Client: The target is an aromatase/cyclase from Archangium, possibly a single domain of it: METSVKNEIVIKQSPDIVYRCCTQVESWPQVFPTCLEVKQNAVNGNTREVIMEMTVSNAFGTNTIRSHRHYEHERQHIQFKMLTVPPQFAGMHGTWSVEPCEGGSRLVVIHTFEPAQPTAQAREELKRNVYVNTDQVLTHLKAWAERN

The starting minibinder is: MTIEQIEELLEALDEADRRAREQGRPGLPDESDPAVARAEELSIKLLGTDDFLYSLSAVRSNLRRRLRRKKAQ

Predicted starting complex, target first:
């Protein structure tokens, strides 16, 4: 059974700039403390469909994460599917959406995932971890977008 | 698109990227920069989009693939 976690944050910056912070992943090593390297390449000649590879260094070591991303620039919407997941997950996909709001932009991130261990305890622990980790990610992205 | 056109656009995109990196904003070209404005003009003329503003590396990788195919013909 899949589980979803929703995070959102208000950013005092135009929706276009906020969206570009989410799609131009080349900035991410300067945005996220744990991001060492990131690249993305078009798939099937379609620049709105990419494979992203991100090298992350944290308390669990250095790992390279691969994901497929589909960009809908006109909707300021990103669909992603993880091609590699940490061992606690059986799979993960989700969306990033930017909406105009009073005072700037609302960035909404939805993670949908299946725990590797299909127990209620593992599911609740992963929901908390995803929520907290995503909140930290959005906080860094907010600081970057508002400074630039 | 000709080989020459692909090369010209790649050079413009590389310059826009270099400018963004100099400004501490890798991948986030500033549209007020003349180098970025040129890259945008060429992108619209040759590709019909300004998608590099959203994903510069995806556009570059696609153009490099096109270039390799043309040079192999």
């Amino acid at each position: 059974m899949e589980t979803s976690v929703k995070n959102e944050i208000v950013i005092k910056q135009s929706p276009d700039i906020v969206y570009r912070c989410c799609t131009q992943v080349e900035s991410w090593p300067q945005v996220f403390p744990t991001c060492l390297e990131v690249k993305q390449n078009a798939v099937n000649g379609n620049t709105r469909e990419v494979i992203m590879e991100m090298t992350v260094s944290n308390a669990f070591g250095t790992n390279t994460i691969r994901s497929h991303r589909h960009y809908e620039h006109e909707r300021q919407h990103i669909q992603f599917k993880m091609l590699t997941v940490p061992p606690q997950f059986a799979g993960m996909h989700g969306t990033w959406s930017v909406e105009p709001c009073e005072g700037g932009s609302r960035l909404v991130v939805i993670h949908t995932f299946e725990p590797a261990q299909p127990t209620a305890q593992a599911r609740e622990e992963l929901k908390r971890n995803v929520y907290v980790n995503t909140d930290q990610v959005l906080t860094h992205l907010k600081a970057w977008a508002e400074r630039n | 698109m000709t080989i020459e056109q692909i090369e010209e656009l790649l050079e413009a995109l590389d310059e826009a990227d270099r400018r963004a990196r100099e400004q501490g904003r890798p991948g986030l070209p500033d549209e007020s920069d003349p180098a970025v404005a040129r890259a945008e003009e060429l992108s619209i003329k040759l590709l019909g989009t300004d998608d590099f503003l959203y994903s510069l590396s995806a556009v570059r990788s696609n153009l490099r693939r096109r270039l390799r195919r043309k040079k192999a013909q």

Consultant: All structures and binding effects discussed here are predicted by computer rather than measured in a laboratory.

Client: What does L56->P do in the binder's third helix?

Consultant: The backbone of L56 hydrogen-bonds to target Q24. The mutant comes out behind in the prediction. Proline rests against Q24, but that bond disappears, as do backbone bonds to Q24 from binder F52 and Y54. Proline lacks an amide hydrogen and restricts the backbone, which probably disturbs this stretch.

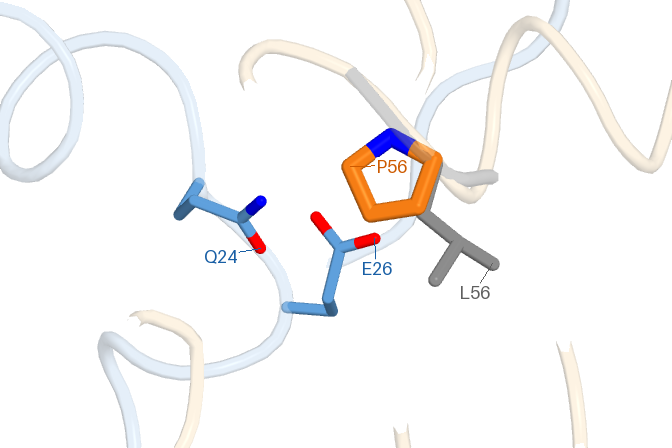
L56->P beside target Q24 and E26, with the old side chain gray, the new one orange and target residues blue. Each close-up shows one of several predicted models, with close polar atoms joined by dashes; a bond that most other predictions lack is treated as absent in the text.

Client: What about the loop changes E31->K and D51->S?

Consultant: E31 forms a salt bridge with target R20 but sits near the like-charged D16. D51 pairs with target R48 and hydrogen-bonds to T47. This mutant is expected to be a much weaker binder. K31 pairs with D16, while S51 only brushes T47, and binder Y54 loses its bonds to D16 and Q24. Giving up the R48 salt bridge may be costly, though the changes cannot be separated.

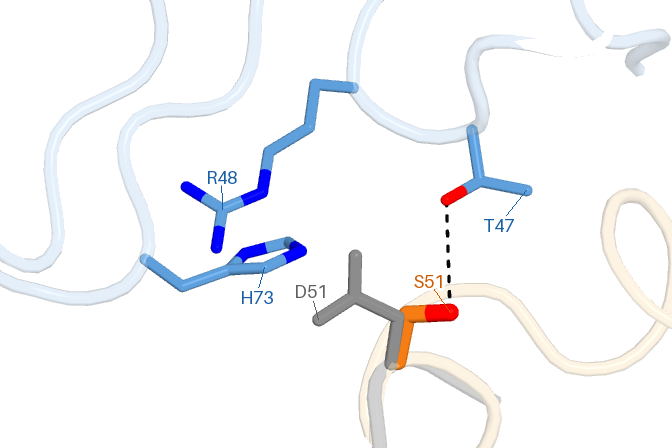
D51->S with target T47, R48 and H73.

Client: And E31->P alone?

Consultant: This replaces the same glutamate, between target R20 and D16. The mutant is more likely to bind, by the model, and becomes the parent. P31 just grazes R20, so the salt bridge is dispensable. Relieving repulsion from D16 or stiffening the loop may explain the gain.

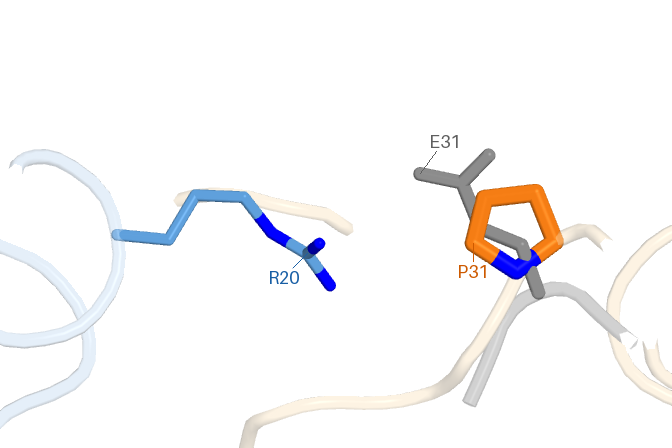
E31->P near target R20.

Client: How does L56->P fare in this parent?

Consultant: L56 again offers a backbone hydrogen bond to target Q24. The prediction puts the mutant far behind. Proline only skims target Q24 and E26, and binder F52 again loses its bond to Q24, suggesting the same backbone problem.

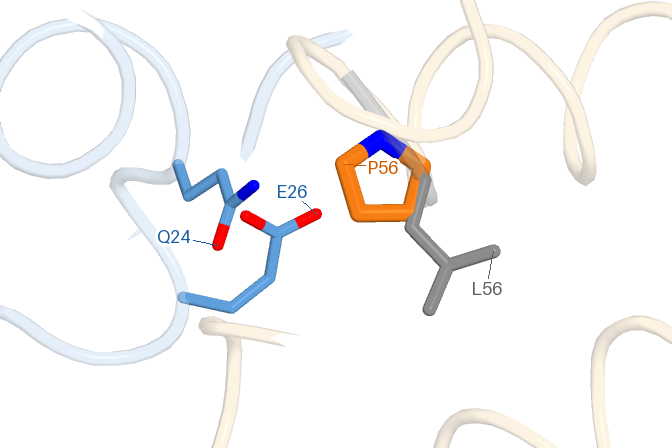
L56->P with target Q24 and E26.

Client: What happens with A58->G, in the same helix?

Consultant: A58 lightly contacts target Q40, A42, T47 and V50. By the model, the mutant is far less likely to bind. Glycine loses touch with V50, although binder S55 and S57 gain hydrogen bonds to Q40. The methyl group probably fills a small hollow, and alanine also supports a helix better than glycine.

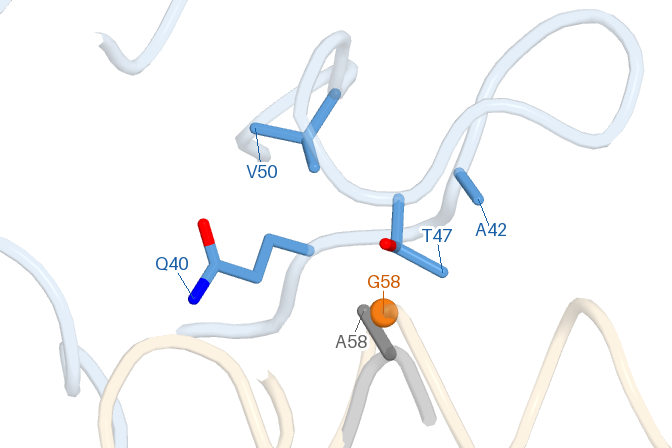
A58->G among target Q40, A42, T47 and V50.

Client: Suppose we combine Y54->S and N62->H?

Consultant: The loop residue Y54 lies against target Y19, R20 and H73, with its backbone bonded to T23. N62, in the third helix, hydrogen-bonds to the backbone of target G45. A weaker binder is expected. S54 keeps T23 and H73 but leaves Y19 and R20, while H62 leans on G45 and T47 without the hydrogen bond. Either the lost aromatic surface or the lost bond could be responsible.

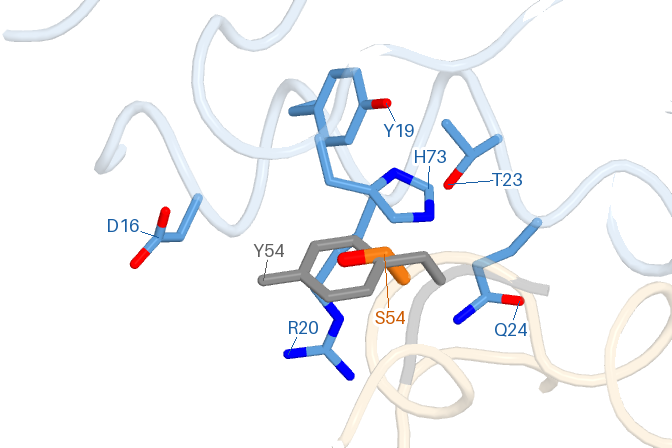
Y54->S with target Y19, R20, T23 and H73.

Client: What about E41->R with S55->N?

Consultant: E41, in the second helix, has no lasting target contact. S55, just before the third helix, brushes target T23, Q24, Q40, T47 and Y71. The mutant comes out ahead in the prediction, and both changes carry forward. R41 stays off the interface, while N55 bonds to Q24 through its backbone and to the backbone of T47. The longer amide plausibly helps bridge that gap, though the charge reversal at 41 could contribute.

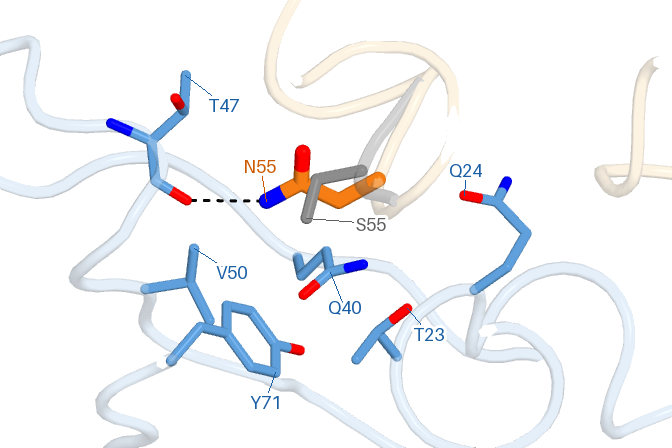
S55->N with target T23, Q24, Q40 and T47.

Client: And G27->A with V59->A?

Consultant: The loop glycine here grazes target Q24 and S27, and V59, in the third helix, sits against target T47. The prediction is about level, so the parent stays. A27 skims target S27 and W144, A59 hardly reaches T47, and binder D51 loses its T47 bond. New contacts from binder P26 and L28 to W144 may compensate.

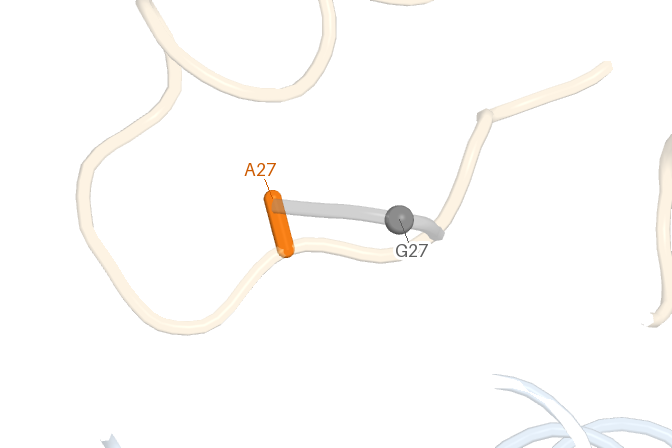
G27->A, with the old binder laid onto the new pose and no target residue close enough to draw.

Client: What do L28->G and P29->Q do in that loop?

Consultant: L28 rests on target R20, and the backbone of P29 hydrogen-bonds to it. This mutant is expected to be a stronger binder and becomes the parent. The G28 backbone bonds to target Q24, and Q29 keeps the R20 bond while also bonding to Q24. Binder G27 gains a bond to R20, and P26 settles against target A145 and R147. Added flexibility probably lets the loop fit closer, outweighing backbone bonds lost at binder L53, N55 and L56.

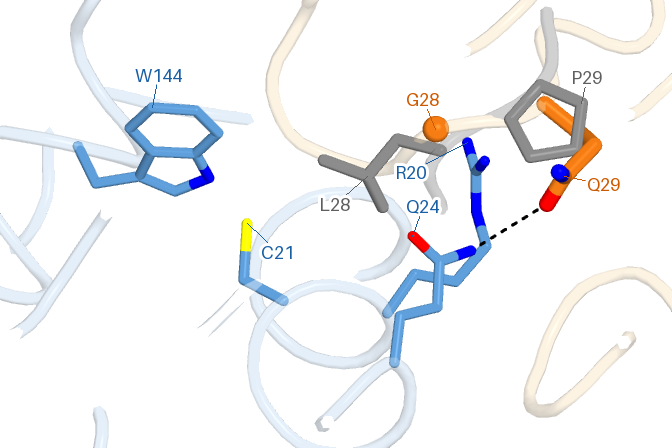
L28->G and P29->Q with target R20, C21, Q24 and W144.

Client: How about Q29->F with T49->S?

Consultant: Q29 bonds to target R20 and Q24, while the loop residue T49 has no regular target contact. The mutant is about as likely to bind, by the model, and is not kept. F29 only brushes R20 and Q24, and S49 stays clear. Binder G27 and G28 lose backbone bonds, but F52 and L56 regain theirs to Q24, which seems able to trade partners.

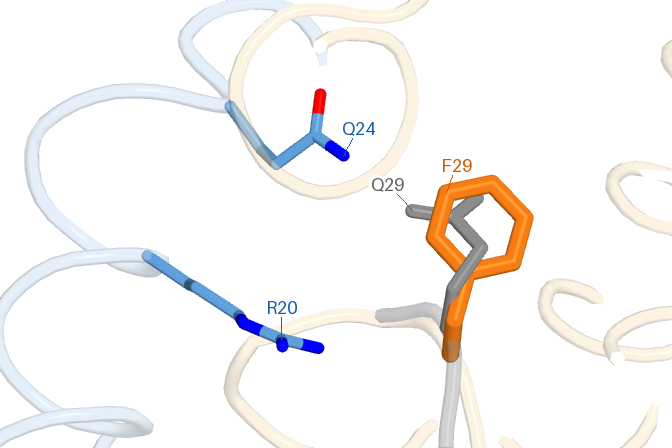
Q29->F beside target R20 and Q24.

Client: What if L56->P and A58->G come together?

Consultant: In this parent L56 has no persistent target contact, and A58 lightly meets target Q40, A42 and T47. The pair falls far behind in the prediction. P56 skims target Q24, G58 grazes only T47, and binder Q29, D51 and V59 lose contacts. Each change was harmful alone, and both may unsettle the start of the helix.

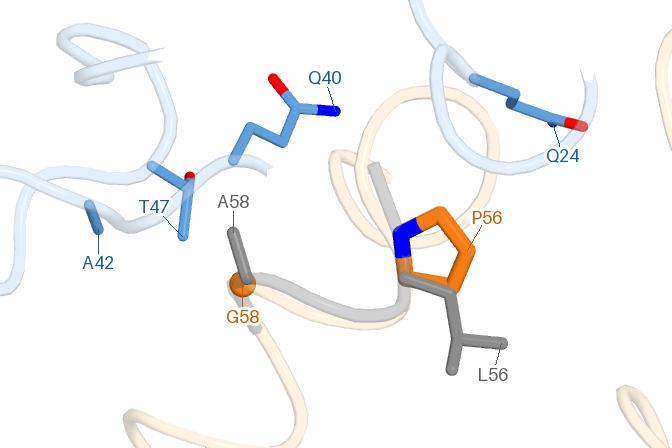
L56->P and A58->G with target Q24, Q40, A42 and T47.

Client: And V59->T?

Consultant: V59 lies against target T47. The mutant is much less likely to bind, by the model. No reliable binding arrangement emerges, so contacts cannot explain the result. Threonine resembles valine in shape, and alanine was tolerated alongside another change, so polarity or poorer helix formation seems a likelier cause than size.

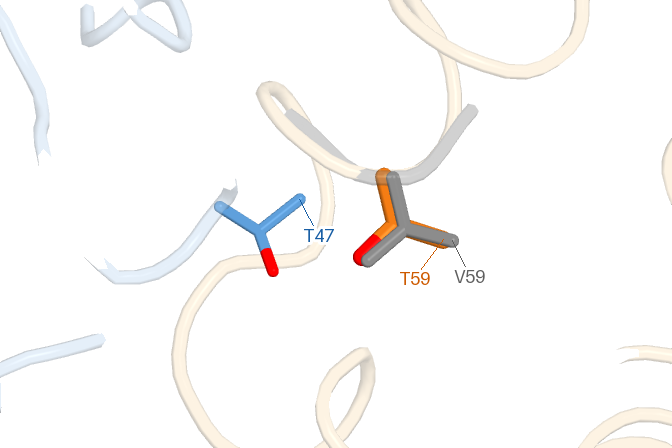
V59->T next to target T47.

Client: What about L46->Y and S61->A?

Consultant: L46, in the second helix, makes no sustained target contact, and S61, in the third, just reaches target N41. Expected binding is essentially unchanged, and the parent stays. Y46 remains off the target and A61 still grazes N41, although binder Q29 loses its bond to target Q24. Both changed positions look peripheral.

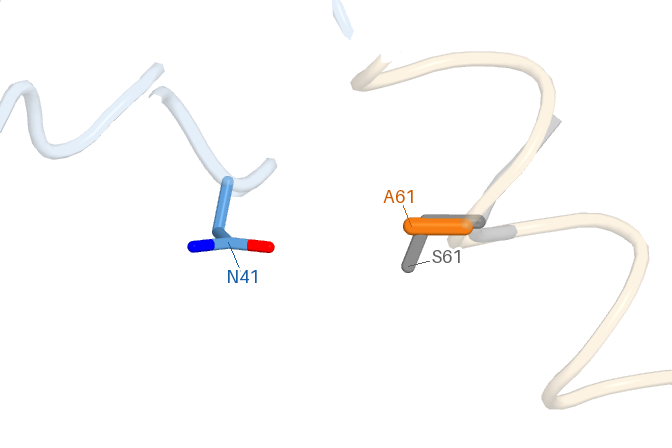
S61->A near target N41.

Client: How does R25->L with A58->G fare?

Consultant: The loop residue R25 has no stable target contact in this parent, while A58 brushes target Q40, A42 and T47. A far weaker binder is expected. The mutant cannot be placed on the target with confidence. G58 is the likelier culprit, given its earlier effect alone, but L25 may contribute.

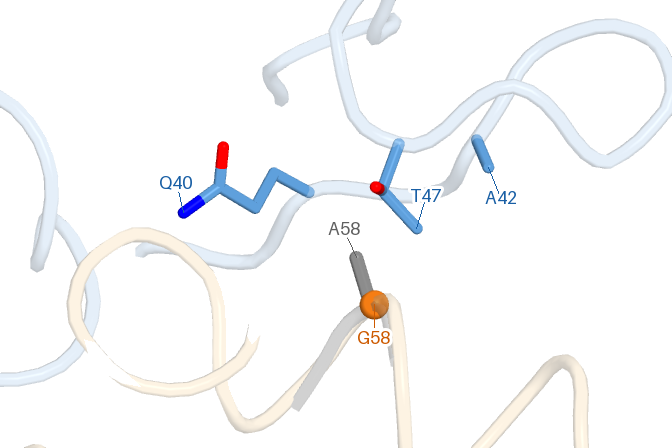
A58->G with target Q40, A42 and T47, the mutant laid onto the earlier design's pose.

Client: And A58->F with N62->D?

Consultant: A58 sits at that same spot, and N62 bonds to the backbone of target G45. This mutant comes out far behind in the prediction. F58 presses against target Q40, N41, A42, T47 and V50, but D62 loses contact, and binder N55, S57 and V59 lose interactions too. The ring may prop the helix away, while aspartate cannot donate a hydrogen bond as asparagine does. Either could matter.

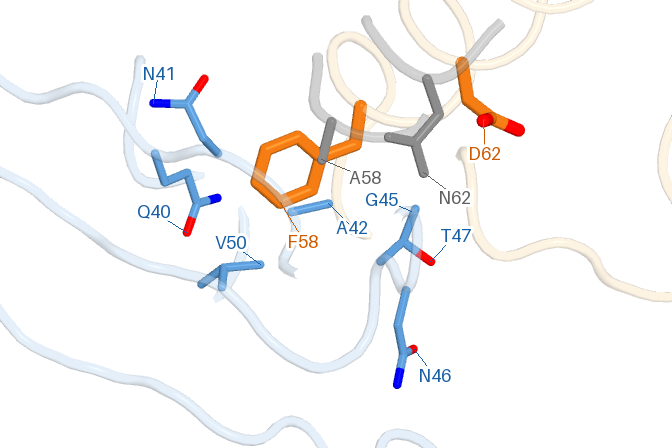
A58->F and N62->D with target Q40, A42, G45, T47 and V50.

Client: What does A72->R do?

Consultant: A72, at the far end of the third helix, has no steady contact with the target. The prediction is a tie, so the parent stays. Arginine finds no partner either, probably being too remote.

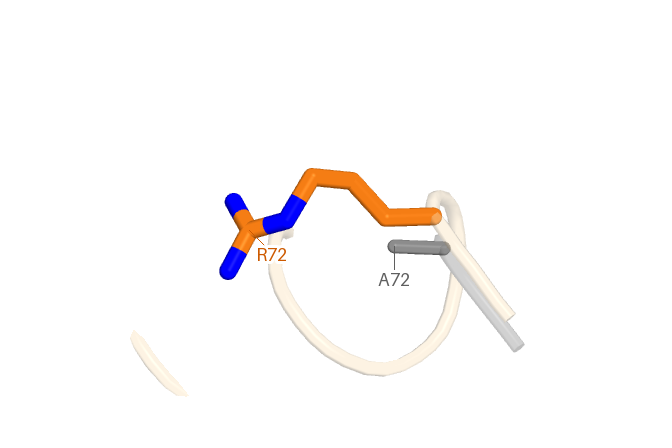
A72->R, with no target residue close enough to draw.

Client: What about P26->F and G27->F?

Consultant: P26 nestles against target W144, A145 and R147, and the G27 backbone bonds to target R20 and Q24. The model makes this mutant far less likely to bind. F26 shifts to target I17, R20, C21 and Q24, F27 keeps only the Q24 bond, and binder Q29 loses its bonds. The bulky rings probably force the loop out of its close fit.

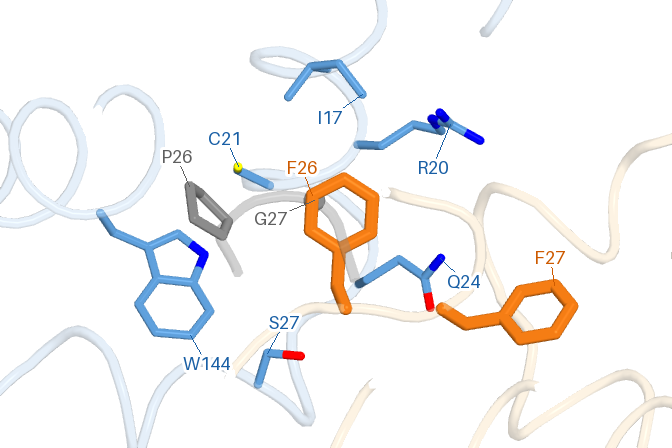
P26->F and G27->F with target I17, R20, C21, Q24 and W144, the old binder laid onto the new pose.

Client: And S61->A by itself?

Consultant: S61 makes only glancing contact with target N41. The mutant is expected to be a weaker binder. Alanine grazes N41 just as serine does, so the contacts explain neither this loss nor the level result alongside L46->Y.

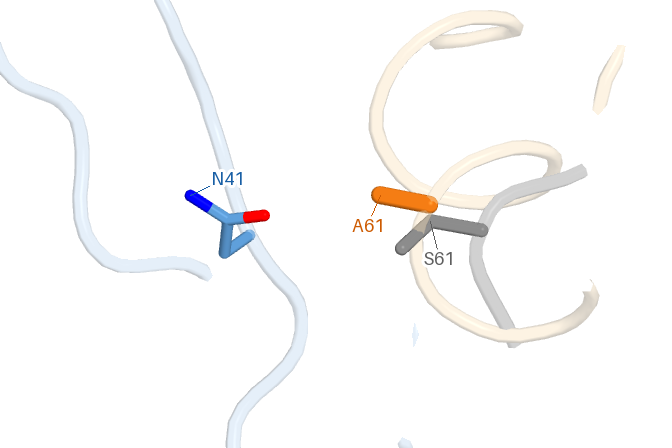
S61->A beside target N41.

Client: What happens with R25->Y?

Consultant: R25 has no regular partner on the target. The mutant comes out roughly even in the prediction and is not kept. Y25 brushes target I17. Binder P26 loses target W144 and G27 loses its backbone bonds, while F52 and L56 bond to target Q24 and S61 to N41. These shifts apparently cancel.

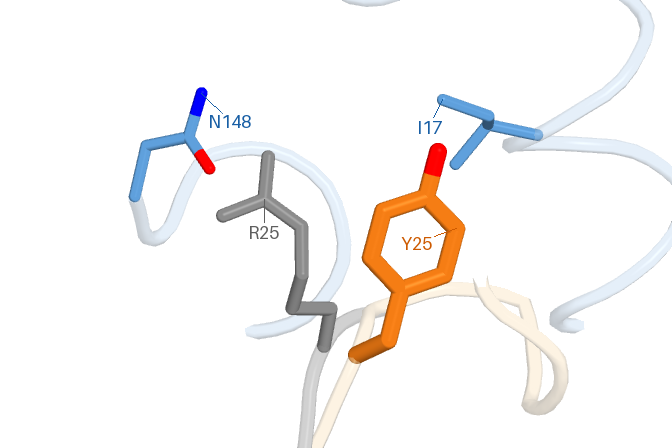
R25->Y with target I17 and N148.

Client: Which design is best overall?

Consultant: The one carrying L28->G, P29->Q, E31->P, E41->R and S55->N. It is expected to be a far stronger binder than the start, with a confidently predicted interface: MTIEQIEELLEALDEADRRAREQGRPGGQDPSDPAVARAERLSIKLLGTDDFLYNLSAVRSNLRRRLRRKKAQ

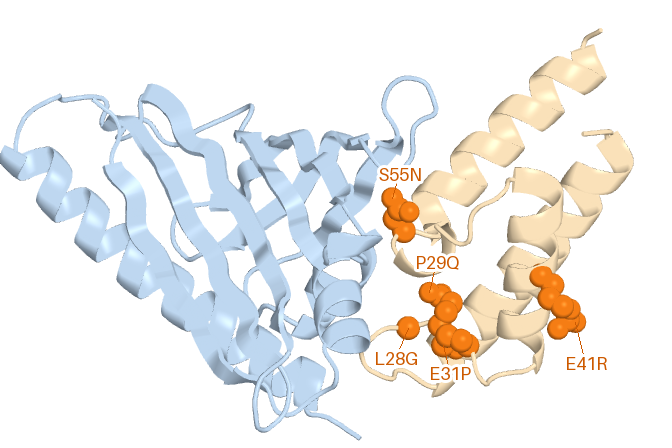
The final complex, with the target pale blue, the binder pale orange and side chains that differ from the start as orange spheres.

Client: So what does this target want from a binder?

Consultant: The predictions favor backbone hydrogen bonds around target R20 and Q24, supplied by a compact loop with glycines at binder 27 and 28, while P26 rests against target W144, A145 and R147. Position 29 accepts glutamine or phenylalanine, and 31 does better with proline than glutamate.

Further along, they favor an acidic D51 facing target R48, an aromatic Y54 against target Y19, R20 and H73, and amides at 55 and 62 to bond with the target backbone at T47 and G45, though these preferences rest on paired changes. Binder S57 hydrogen-bonds to target E26. Near target T47, the third helix suits small nonpolar side chains, alanine at 58 and valine at 59.

The predictions argue against proline at 56, glycine at 58, threonine at 59 and, less consistently, alanine at 61. They also disfavor paired phenylalanines at 26 and 27, and a bulky 58 combined with an acidic 62.